# Antibody replacements against human protocadherin-16

A phenylalanine on a strand of the protocadherin-16 cadherin domain marked this site, offering an aromatic ring amid hydrophobic and charged neighbours. The binder was an antibody Fv, numbered sequentially along each chain.

Target: QAGSLDLQIDEEQPAGTLIGDISAGLPAGTAAPLMYFISAQEGSGVGTDLAIDEHSGVVRTARVLDREQRDRYRFTAVTPDGATVEVTVRVADINDHAPAF

Starting design: VH: QVQLVQSGAEVKKPGASVKVSCKASGYLLTLYDIHWVRQAPGQGLEWMGYIIPGYGKTKYNEKFKGKATMTSDTSASTAYMELSSLRSDDTAVYYCARFQHINSNLKVYWGQGTTVTVSS VL: DIVMTQSPSTLSASVGDRVTITCKASQSIYSYLAWYQQKPGKAPKLLISDASTLKSGVPSRFSGSGSGTEFTLTISSLQPDDFATYFCQQLYSDSRTFGQGTKLEIK

Co-folded model of the target and the binder:
């Protein structure tokens, strides 16, 4: 397998918030491909909740995400050369960053 | 629902400029590139280029470099394409379009087209 | 940019005919090709994505085939509503170039 990529985004961020770049899951020194073929399970929320630029590989929120409704997204990006990147986007609870006293 | 609504028809004289607008609704403009496509009377579709709204990155078909300038205003949810130094052969319908491709399923949203007529 | 060459430029046919339109790419675009139908005064309508995937609501008499550099749109039994102009478009590169079009006219 060519690679996997684990990304994280806090819930409740505005639509358009940067999550990451699919190319980070490619082998080191690999040139970014001309495009990615994006595949996700129907009903997974990827096509509605995430905006994925198939040419640049940039992933953003497409709307405000709610961890109680969905705490992760998973999709596969395939290059024309047949390399694959399995991408998981985890939605973090905004309160997980606050220390308990 | 995603919708692209373009500005109305323009009649211009040679040497003038024109700025066509493409207002997006139903999604955040910055999420997808806006492409511009020209169709001269009785002719085919010509890809002119795109802009990544907000970010401002553009790519032009070489034929239209120096002729077309693509910009956006994210607060107005609007992309623009300006044509300079108009000539009669710039007479055409100009479309904006947005593409989304996932799971071997392409979705394309076209503006209704803006007719630009250049005549003396 | 990837050049798309479409043939024929004009096709005369009768209702009931089987028609074939061909599109050739200057380099491999794998299966990243779309077919559009356009009627006068209207924006193009997407018929087929990914070379062969028929869009919802498009009649089954339309079909697409091909991969790599050569692609075909077929209408198996031409209907009156099918007289229009047809375009291919490559979506492999971000330049999104089109074939020059095929005008399908009634004989």
């Amino acid at each position: 397998q060519a690679g996997s990529l684990d990304l994280q985004i806090d819930e409740e961020q505005p639509a358009g918030t940067l999550i990451g770049d699919i190319s980070a899951g490619l082998p080191a020194g690999t040139a970014a491909p001309l495009m990615y073929f994006i595949s996700a399970q129907e009903g997974s929320g990827v096509g509605t909740d995430l905006a994925i630029d198939e040419h640049s590989g940039v992933v953003r929120t497409a709307r405000v995400l709610d961890r109680e409704q969905r705490d992760r997204y998973r999709f596969t990006a395939v290059t024309p050369d047949g390399a694959t990147v399995e991408v998981t986007v985890r939605v973090a609870d905004i309160n997980d960053h606050a220390p308990a006293f | 629902q995603v919708q692209l609504v373009q500005s109305g028809a323009e009649v211009k004289k040679p040497g003038a400029s024109v700025k066509v607008s493409c207002k997006a609704s139903g999604y955040l403009l910055t999420l997808y590139d806006i492409h511009w496509v020209r169709q001269a009377p009785g002719q085919g579709l010509e890809w002119m280029g795109y802009i990544i709204p907000g970010y401002g990155k553009t790519k032009y078909n070489e034929k239209f470099k120096g002729k077309a300038t693509m910009t956006s205003d994210t607060s107005a949810s609007t992309a623009y394409m300006e044509l300079s130094s108009l000539r009669s052969d710039d007479t055409a319908v100009y479309y904006c379009a947005r593409f989304q491709h996932i799971n071997s399923n392409l979705k394309v949203y076209w503006g209704q087209g803006t007719t630009v007529t250049v005549s003396s | 940019d990837i050049v798309m060459t479409q043939s024929p430029s004009t096709l005369s046919a009768s209702v009931g005919d089987r028609v074939t339109i061909t599109c050739k790419a200057s380099q491999s675009i794998y299966s990243y090709l779309a077919w559009y139908q356009q009627k006068p005064g209207k924006a193009p309508k997407l018929l087929i994505s990914d070379a062969s995937t028929l869009k919802s609501g498009v009649p089954s008499r339309f079909s697409g085939s091909g991969s790599g550099t050569e692609f075909t749109l077929t209408i198996s039994s031409l209907q009156p509503d099918d007289f229009a102009t047809y375009f291919c478009q490559q979506l492999y590169s971000d330049s999104r170039t089109f074939g020059q079009g095929t005008k399908l006219e009634i004989k």

All structures and outcomes here came from prediction rather than measurement. Each round was compared with the working design, the best variant up to that point.

## Round 1: heavy-chain Tyr55Glu

Heavy-chain Tyr55, in CDR-H2, had no steady target contact. Predicted affinity after Tyr55Glu improved, and the replacement entered the working design. The glutamate formed a salt bridge with target Arg60, although heavy-chain His101 left target Phe37. A flexible polar side chain probably engaged this edge more readily than tyrosine.

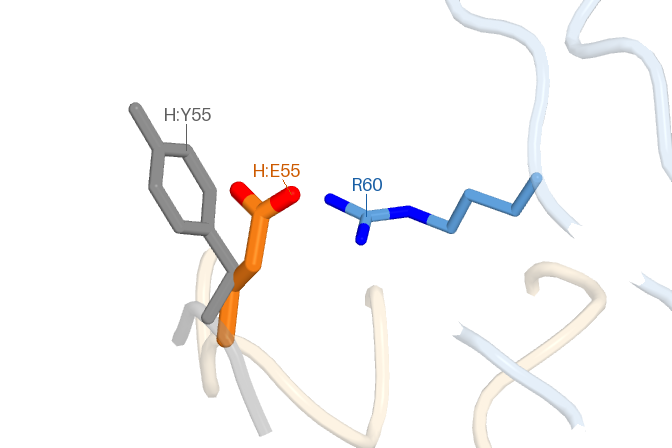
Heavy-chain Tyr55Glu beside target Arg60, with the old side chain gray, the new one orange and the target blue. Throughout, dashed lines are the polar contacts of just the one model drawn; the text follows the consensus of the predictions, so the two can differ.

## Round 2: heavy-chain Ile52Asp

Heavy-chain Ile52, also in CDR-H2, lacked a steady partner. With Ile52Asp, recognition was predicted to continue essentially unaltered, and the working design stood. The aspartate lay near target Asp53, a like charge, at no evident cost.

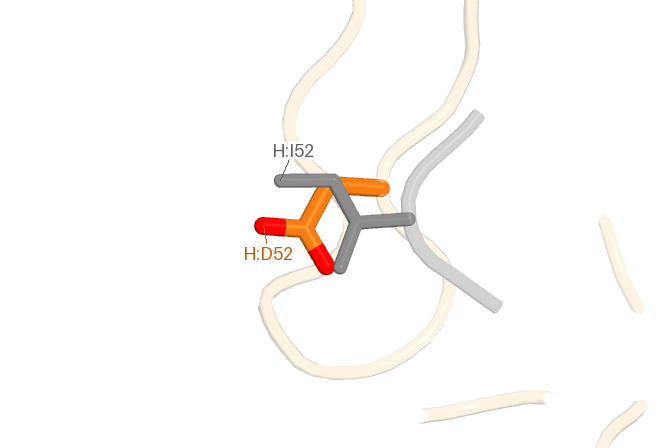
Heavy-chain Ile52Asp, with no target residue close enough to draw.

## Round 3: heavy-chain Leu28Lys and light-chain Arg96Gln

Heavy-chain Leu28 (CDR-H1) rested on target Ala15, while light-chain Arg96 (CDR-L3) formed a salt bridge with target Glu54. This double variant was predicted to grip far less tightly. No reliable pose emerged. Losing either the hydrophobic contact or the charge pair could have been responsible.

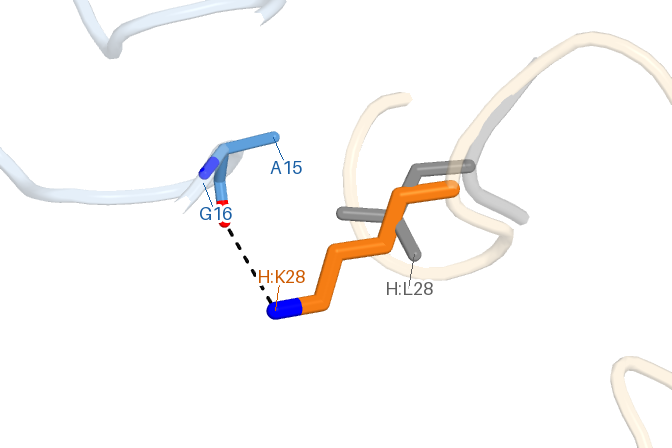
Heavy-chain Leu28Lys with target Ala15 and Gly16.

## Round 4: heavy-chain Ile102Val

Heavy-chain Ile102, in CDR-H3, lay against target Ile38. Computed affinity after Ile102Val was reduced. Valine only grazed target Gly47 and Glu54, suggesting that a side chain one carbon smaller could not maintain the hydrophobic contact.

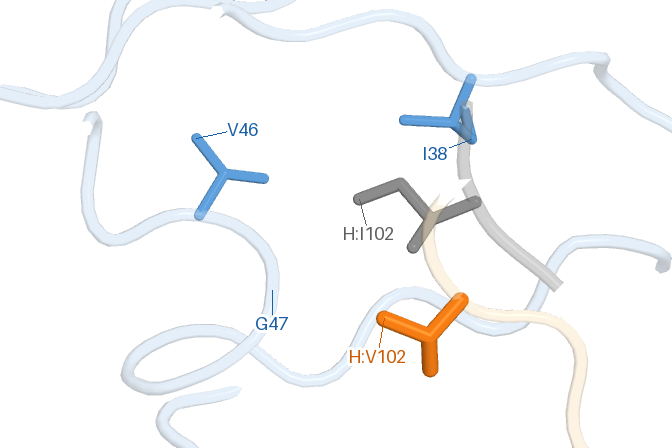
Heavy-chain Ile102Val with target Ile38, Val46 and Gly47.

## Round 5: heavy-chain Leu31Thr and Ile102Tyr, light-chain Tyr32Trp

Heavy-chain Leu31 (CDR-H1) covered target Ala51 and Ala62, heavy-chain Ile102 met target Ile38, and light-chain Tyr32 (CDR-L1) met target Phe37. With all three replaced, recognition was expected to deteriorate sharply. The binder could not be placed confidently. Larger rings may have crowded the interface, or threonine covered too little of it.

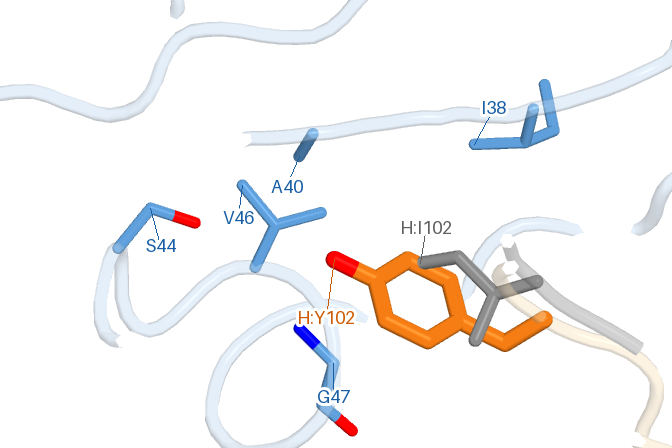
Heavy-chain Ile102Tyr with target Ile38, Ala40 and Val46.

## Round 6: light-chain Tyr32Glu and Tyr92Arg

Light-chain Tyr32 touched target Phe37. Light-chain Tyr92 (CDR-L3) spanned target Leu34, Met35 and Pro80, with a backbone hydrogen bond to target His55. The doubly replaced form was predicted to hold far less tightly. It had no dependable pose, plausibly because charged side chains suited this hydrophobic patch poorly.

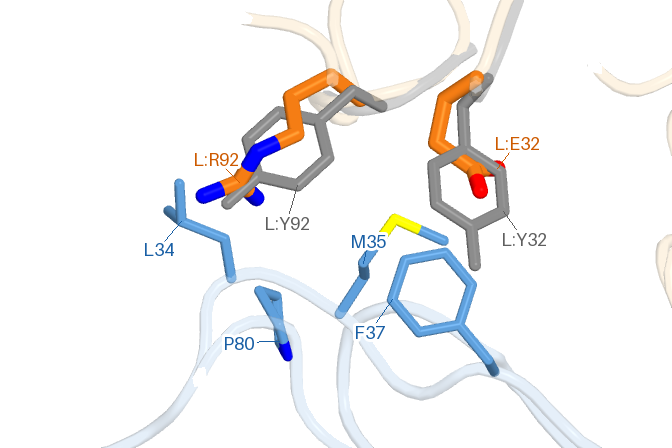
Light-chain Tyr92Arg and Tyr32Glu with target Leu34, Met35, Phe37 and Pro80.

## Round 7: heavy-chain Asp33Ala and Ile52Asp

Heavy-chain Asp33 (CDR-H1) sat near the like charge of target Asp53, while heavy-chain Ile52 had no steady contact. Predicted affinity after these replacements improved greatly, and both joined the working design.

Heavy-chain Ala33 made no lasting contact, and heavy-chain Asp52 and Glu55 now lay near target Asp53. Since Ile52Asp alone had been neutral, Asp33Ala probably drove the gain, alone or in concert with it. Relief of repulsion was plausible, but would have been specific to position 33, since other acids remained nearby.

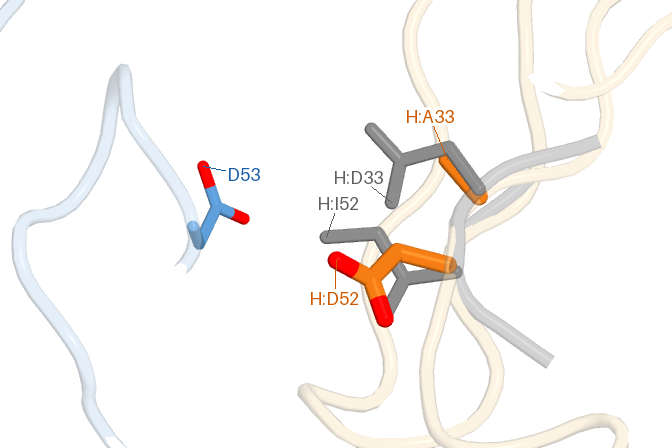
Heavy-chain Ile52Asp and Asp33Ala with target Asp53.

## Round 8: light-chain Tyr32Asp

Light-chain Tyr32 leaned on target Met35 and Phe37. With aspartate there, recognition was predicted to deteriorate severely. The pose shifted, the aspartate merely brushed target Thr48 and Arg70, and light-chain Leu91 and Arg96 lost their hydrogen bonds to target His55. A short acid, costly to remove from water, probably could not cover the nonpolar patch.

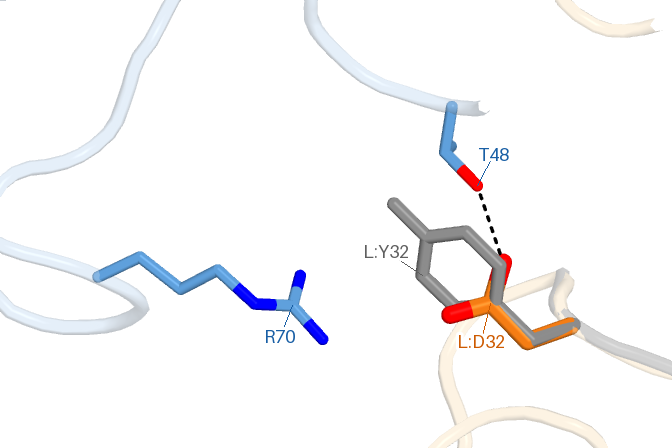
Light-chain Tyr32Asp with target Thr48 and Arg70, the old binder laid onto the new pose.

## Round 9: heavy-chain Glu55Gln

Heavy-chain Glu55 now hydrogen-bonded to target Ser56, near target Asp53. The Glu55Gln form was predicted to grip about as tightly and was not adopted. Glutamine hydrogen-bonded to both residues and rested on target Val58, suggesting that polarity sufficed here without a charge.

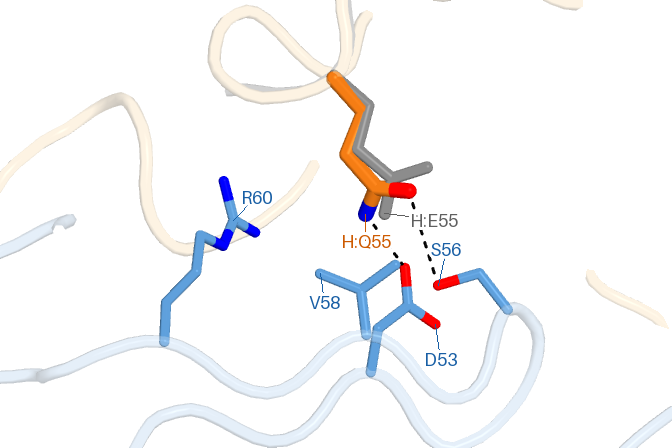
Heavy-chain Glu55Gln with target Asp53, Ser56, Val58 and Arg60.

## Round 10: heavy-chain Tyr32Ile and light-chain Asp94Leu

Heavy-chain Tyr32 (CDR-H1) skimmed target Leu50 and Ala51, and light-chain Asp94 (CDR-L3) lay against target His55. Modelled affinity after the pair was greatly reduced.

The isoleucine found no steady partner, while the leucine met target His55 through packing and a backbone hydrogen bond. Hydrogen bonds lost elsewhere may have mattered: those from light-chain Leu91 and Arg96 to target His55, and from heavy-chain Gln100 to the backbone of target Gly47.

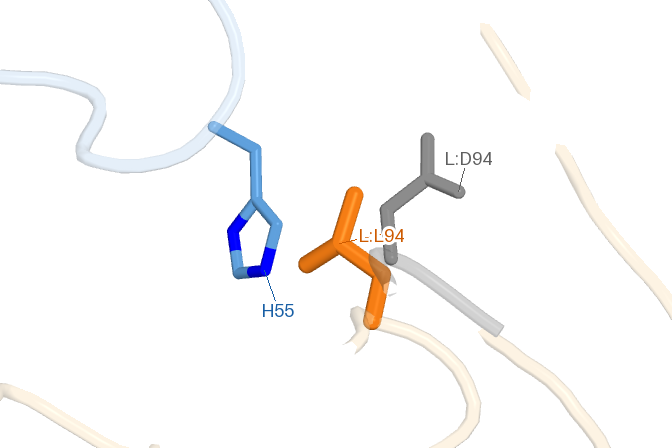
Light-chain Asp94Leu with target His55.

## Round 11: heavy-chain Gly54Glu and Glu55Tyr, light-chain Leu91Val

Heavy-chain Gly54 (CDR-H2) grazed target Arg60, and heavy-chain Glu55 hydrogen-bonded to target Ser56. The backbone of light-chain Leu91 (CDR-L3) bonded to target His55. With these replacements, recognition was expected to deteriorate sharply.

All three new residues made only glancing contacts, although heavy-chain Thr30 and Leu31 gained backbone hydrogen bonds to target Arg60. The lost polar contacts perhaps outweighed these, but no single replacement could be blamed.

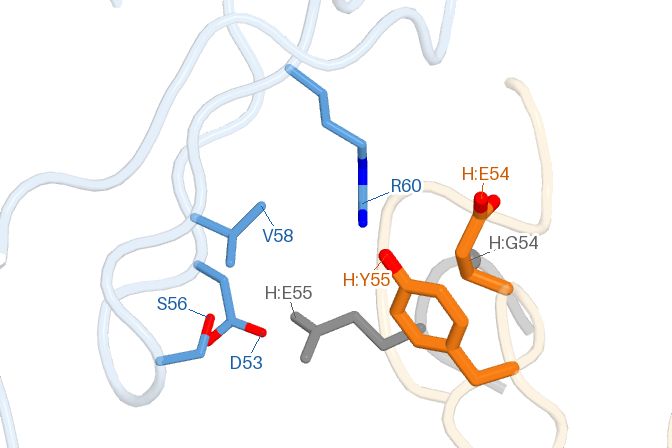
Heavy-chain Glu55Tyr and Gly54Glu with target Asp53, Ser56, Val58 and Arg60.

## Round 12: heavy-chain His101Phe and Ile102Arg, light-chain Tyr32Phe

Heavy-chain His101 (CDR-H3) touched and hydrogen-bonded to target Glu54, heavy-chain Ile102 met target Ile38, and light-chain Tyr32 covered target Met35 and Phe37. This form was predicted to grip far less tightly.

Each position kept its partners, and the arginine also bonded to the backbone of target Ile52, though heavy-chain Gln100 lost its bond to target Gly47. The contacts explained little; burying arginine's charge was one possible cost.

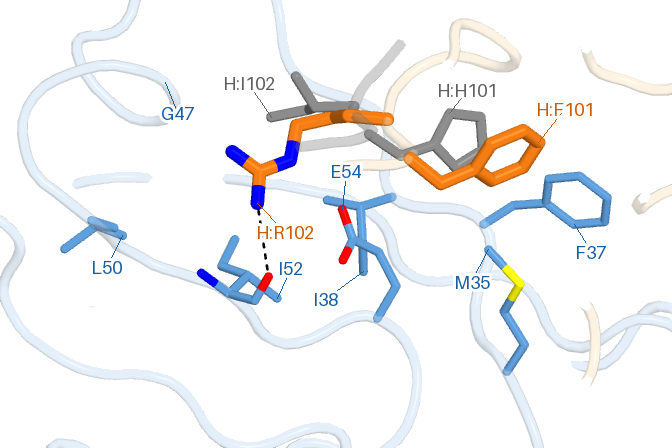
Heavy-chain His101Phe and Ile102Arg with target Met35, Ile38, Ile52 and Glu54.

## Round 13: heavy-chain Leu31Phe and Asn103Arg, light-chain Asp94Val

Heavy-chain Leu31 covered target Ala51 and Ala62, and light-chain Asp94 touched target His55. Heavy-chain Asn103 (CDR-H3) paired backbones with target Ile38, touched target Ser39 and hydrogen-bonded to the backbone of target Ala40. Computed affinity after the replacements fell steeply. No trustworthy pose remained, perhaps because phenylalanine or arginine was too bulky.

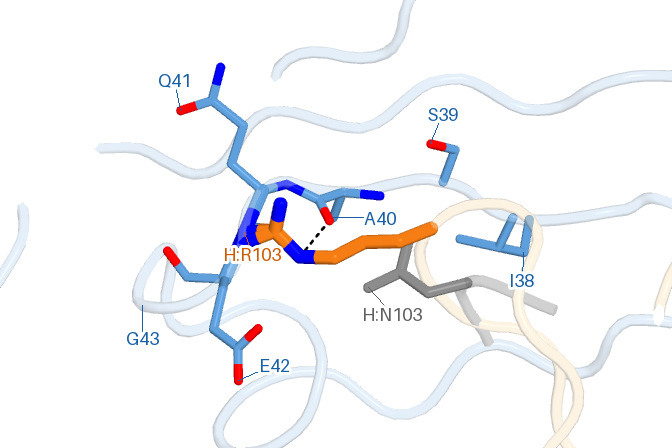
Heavy-chain Asn103Arg with target Ile38 through Gly43.

## Round 14: heavy-chain Leu31Ser and His101Leu, light-chain Tyr92Val

Heavy-chain Leu31 met the two target alanines, heavy-chain His101 bonded to target Glu54, and light-chain Tyr92 spanned target Leu34, Met35 and Pro80. With all three changed, recognition was predicted to deteriorate greatly.

Serine scarcely reached the alanines, leucine touched target Glu54 without a hydrogen bond, and valine missed target Pro80. Reduced hydrophobic coverage probably contributed.

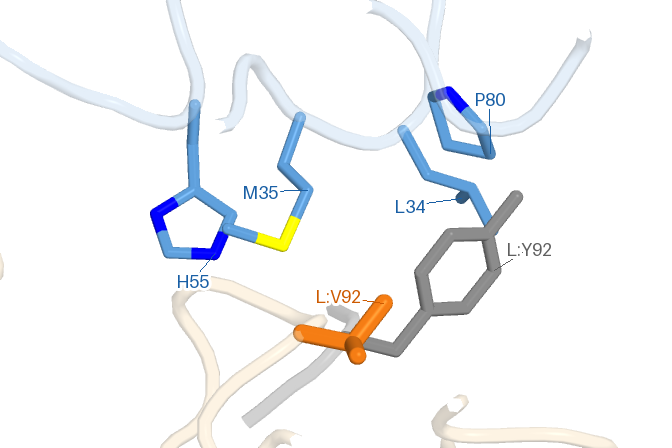
Light-chain Tyr92Val with target Leu34, Met35, His55 and Pro80.

## Round 15: heavy-chain His101Gly

Heavy-chain His101 lay against target Glu54 and hydrogen-bonded to it. The His101Gly form was predicted to hold far less tightly.

Glycine hardly reached that glutamate. Amid wider rearrangements, heavy-chain Leu31, Gln100 and Ile102 lost their respective contacts with target Ala51, Gly47 and Ile38. Glycine's flexibility may have unsettled the whole CDR-H3 loop.

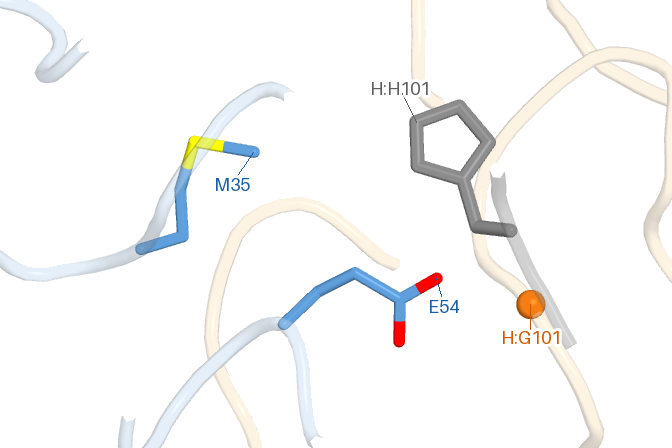
Heavy-chain His101Gly with target Met35 and Glu54.

## Round 16: heavy-chain His101Gln and Asn103Ser, light-chain Tyr32Met

Heavy-chain His101 engaged target Glu54, heavy-chain Asn103 ran along target Ile38 to Ala40, and light-chain Tyr32 covered target Met35 and Phe37. Predicted affinity after these replacements improved, and all three were kept.

Serine and methionine preserved their predecessors' contacts, while glutamine only brushed target Glu54. Light-chain Tyr30 and Tyr92 closed onto target Phe37, although light-chain Leu91 and Arg96 lost their hydrogen bonds to target His55. Fuller enclosure of the ring may have explained the gain, which could not be assigned to one replacement.

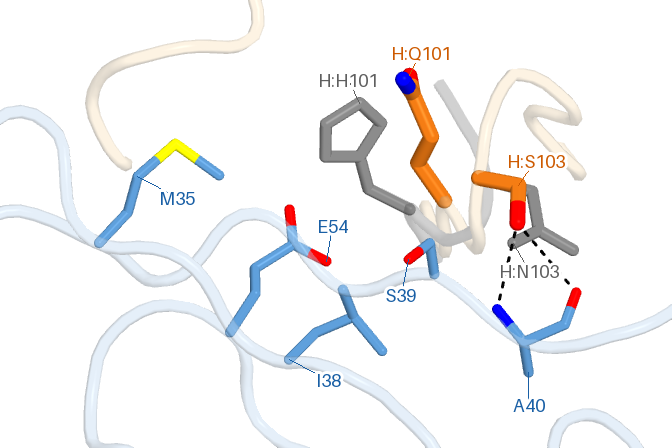
Heavy-chain Asn103Ser and His101Gln with target Met35, Ile38, Ser39, Ala40 and Glu54.

## The final design

The round 16 variant ranked best, far above the start, with a confidently predicted interface. It carried heavy-chain Asp33Ala, Ile52Asp, Tyr55Glu, His101Gln and Asn103Ser, plus light-chain Tyr32Met.

Final design: VH: QVQLVQSGAEVKKPGASVKVSCKASGYLLTLYAIHWVRQAPGQGLEWMGYIDPGEGKTKYNEKFKGKATMTSDTSASTAYMELSSLRSDDTAVYYCARFQQISSNLKVYWGQGTTVTVSS VL: DIVMTQSPSTLSASVGDRVTITCKASQSIYSMLAWYQQKPGKAPKLLISDASTLKSGVPSRFSGSGSGTEFTLTISSLQPDDFATYFCQQLYSDSRTFGQGTKLEIK

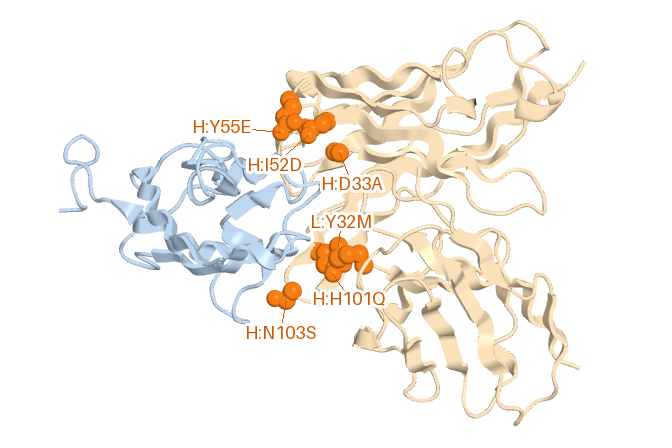
The final complex, with the target pale blue, the binder pale orange and side chains differing from the start as orange spheres.

## What this target wanted

The predictions favored hydrophobic cover around target Met35, Phe37 and Pro80, supplied by light-chain Tyr30, Tyr92 and methionine or tyrosine at position 32. The best designs also kept heavy-chain Leu31 against target Ala51 and Ala62, and heavy-chain Ile102 against target Ile38.

Among polar residues, they favored serine or asparagine at heavy-chain 103 along the target backbone, histidine or glutamine at heavy-chain 101, and glutamate or glutamine at heavy-chain 55. Light-chain Arg96 and Asp94 remained against target Glu54 and His55, respectively, though neither was tested alone.

The clearest choices to avoid were aspartate at light-chain 32, glycine at heavy-chain 101, valine at heavy-chain 102 and, by inference, aspartate at heavy-chain 33. Bulky replacements at heavy-chain 102 or 103 also fared poorly, but were tried only in combinations.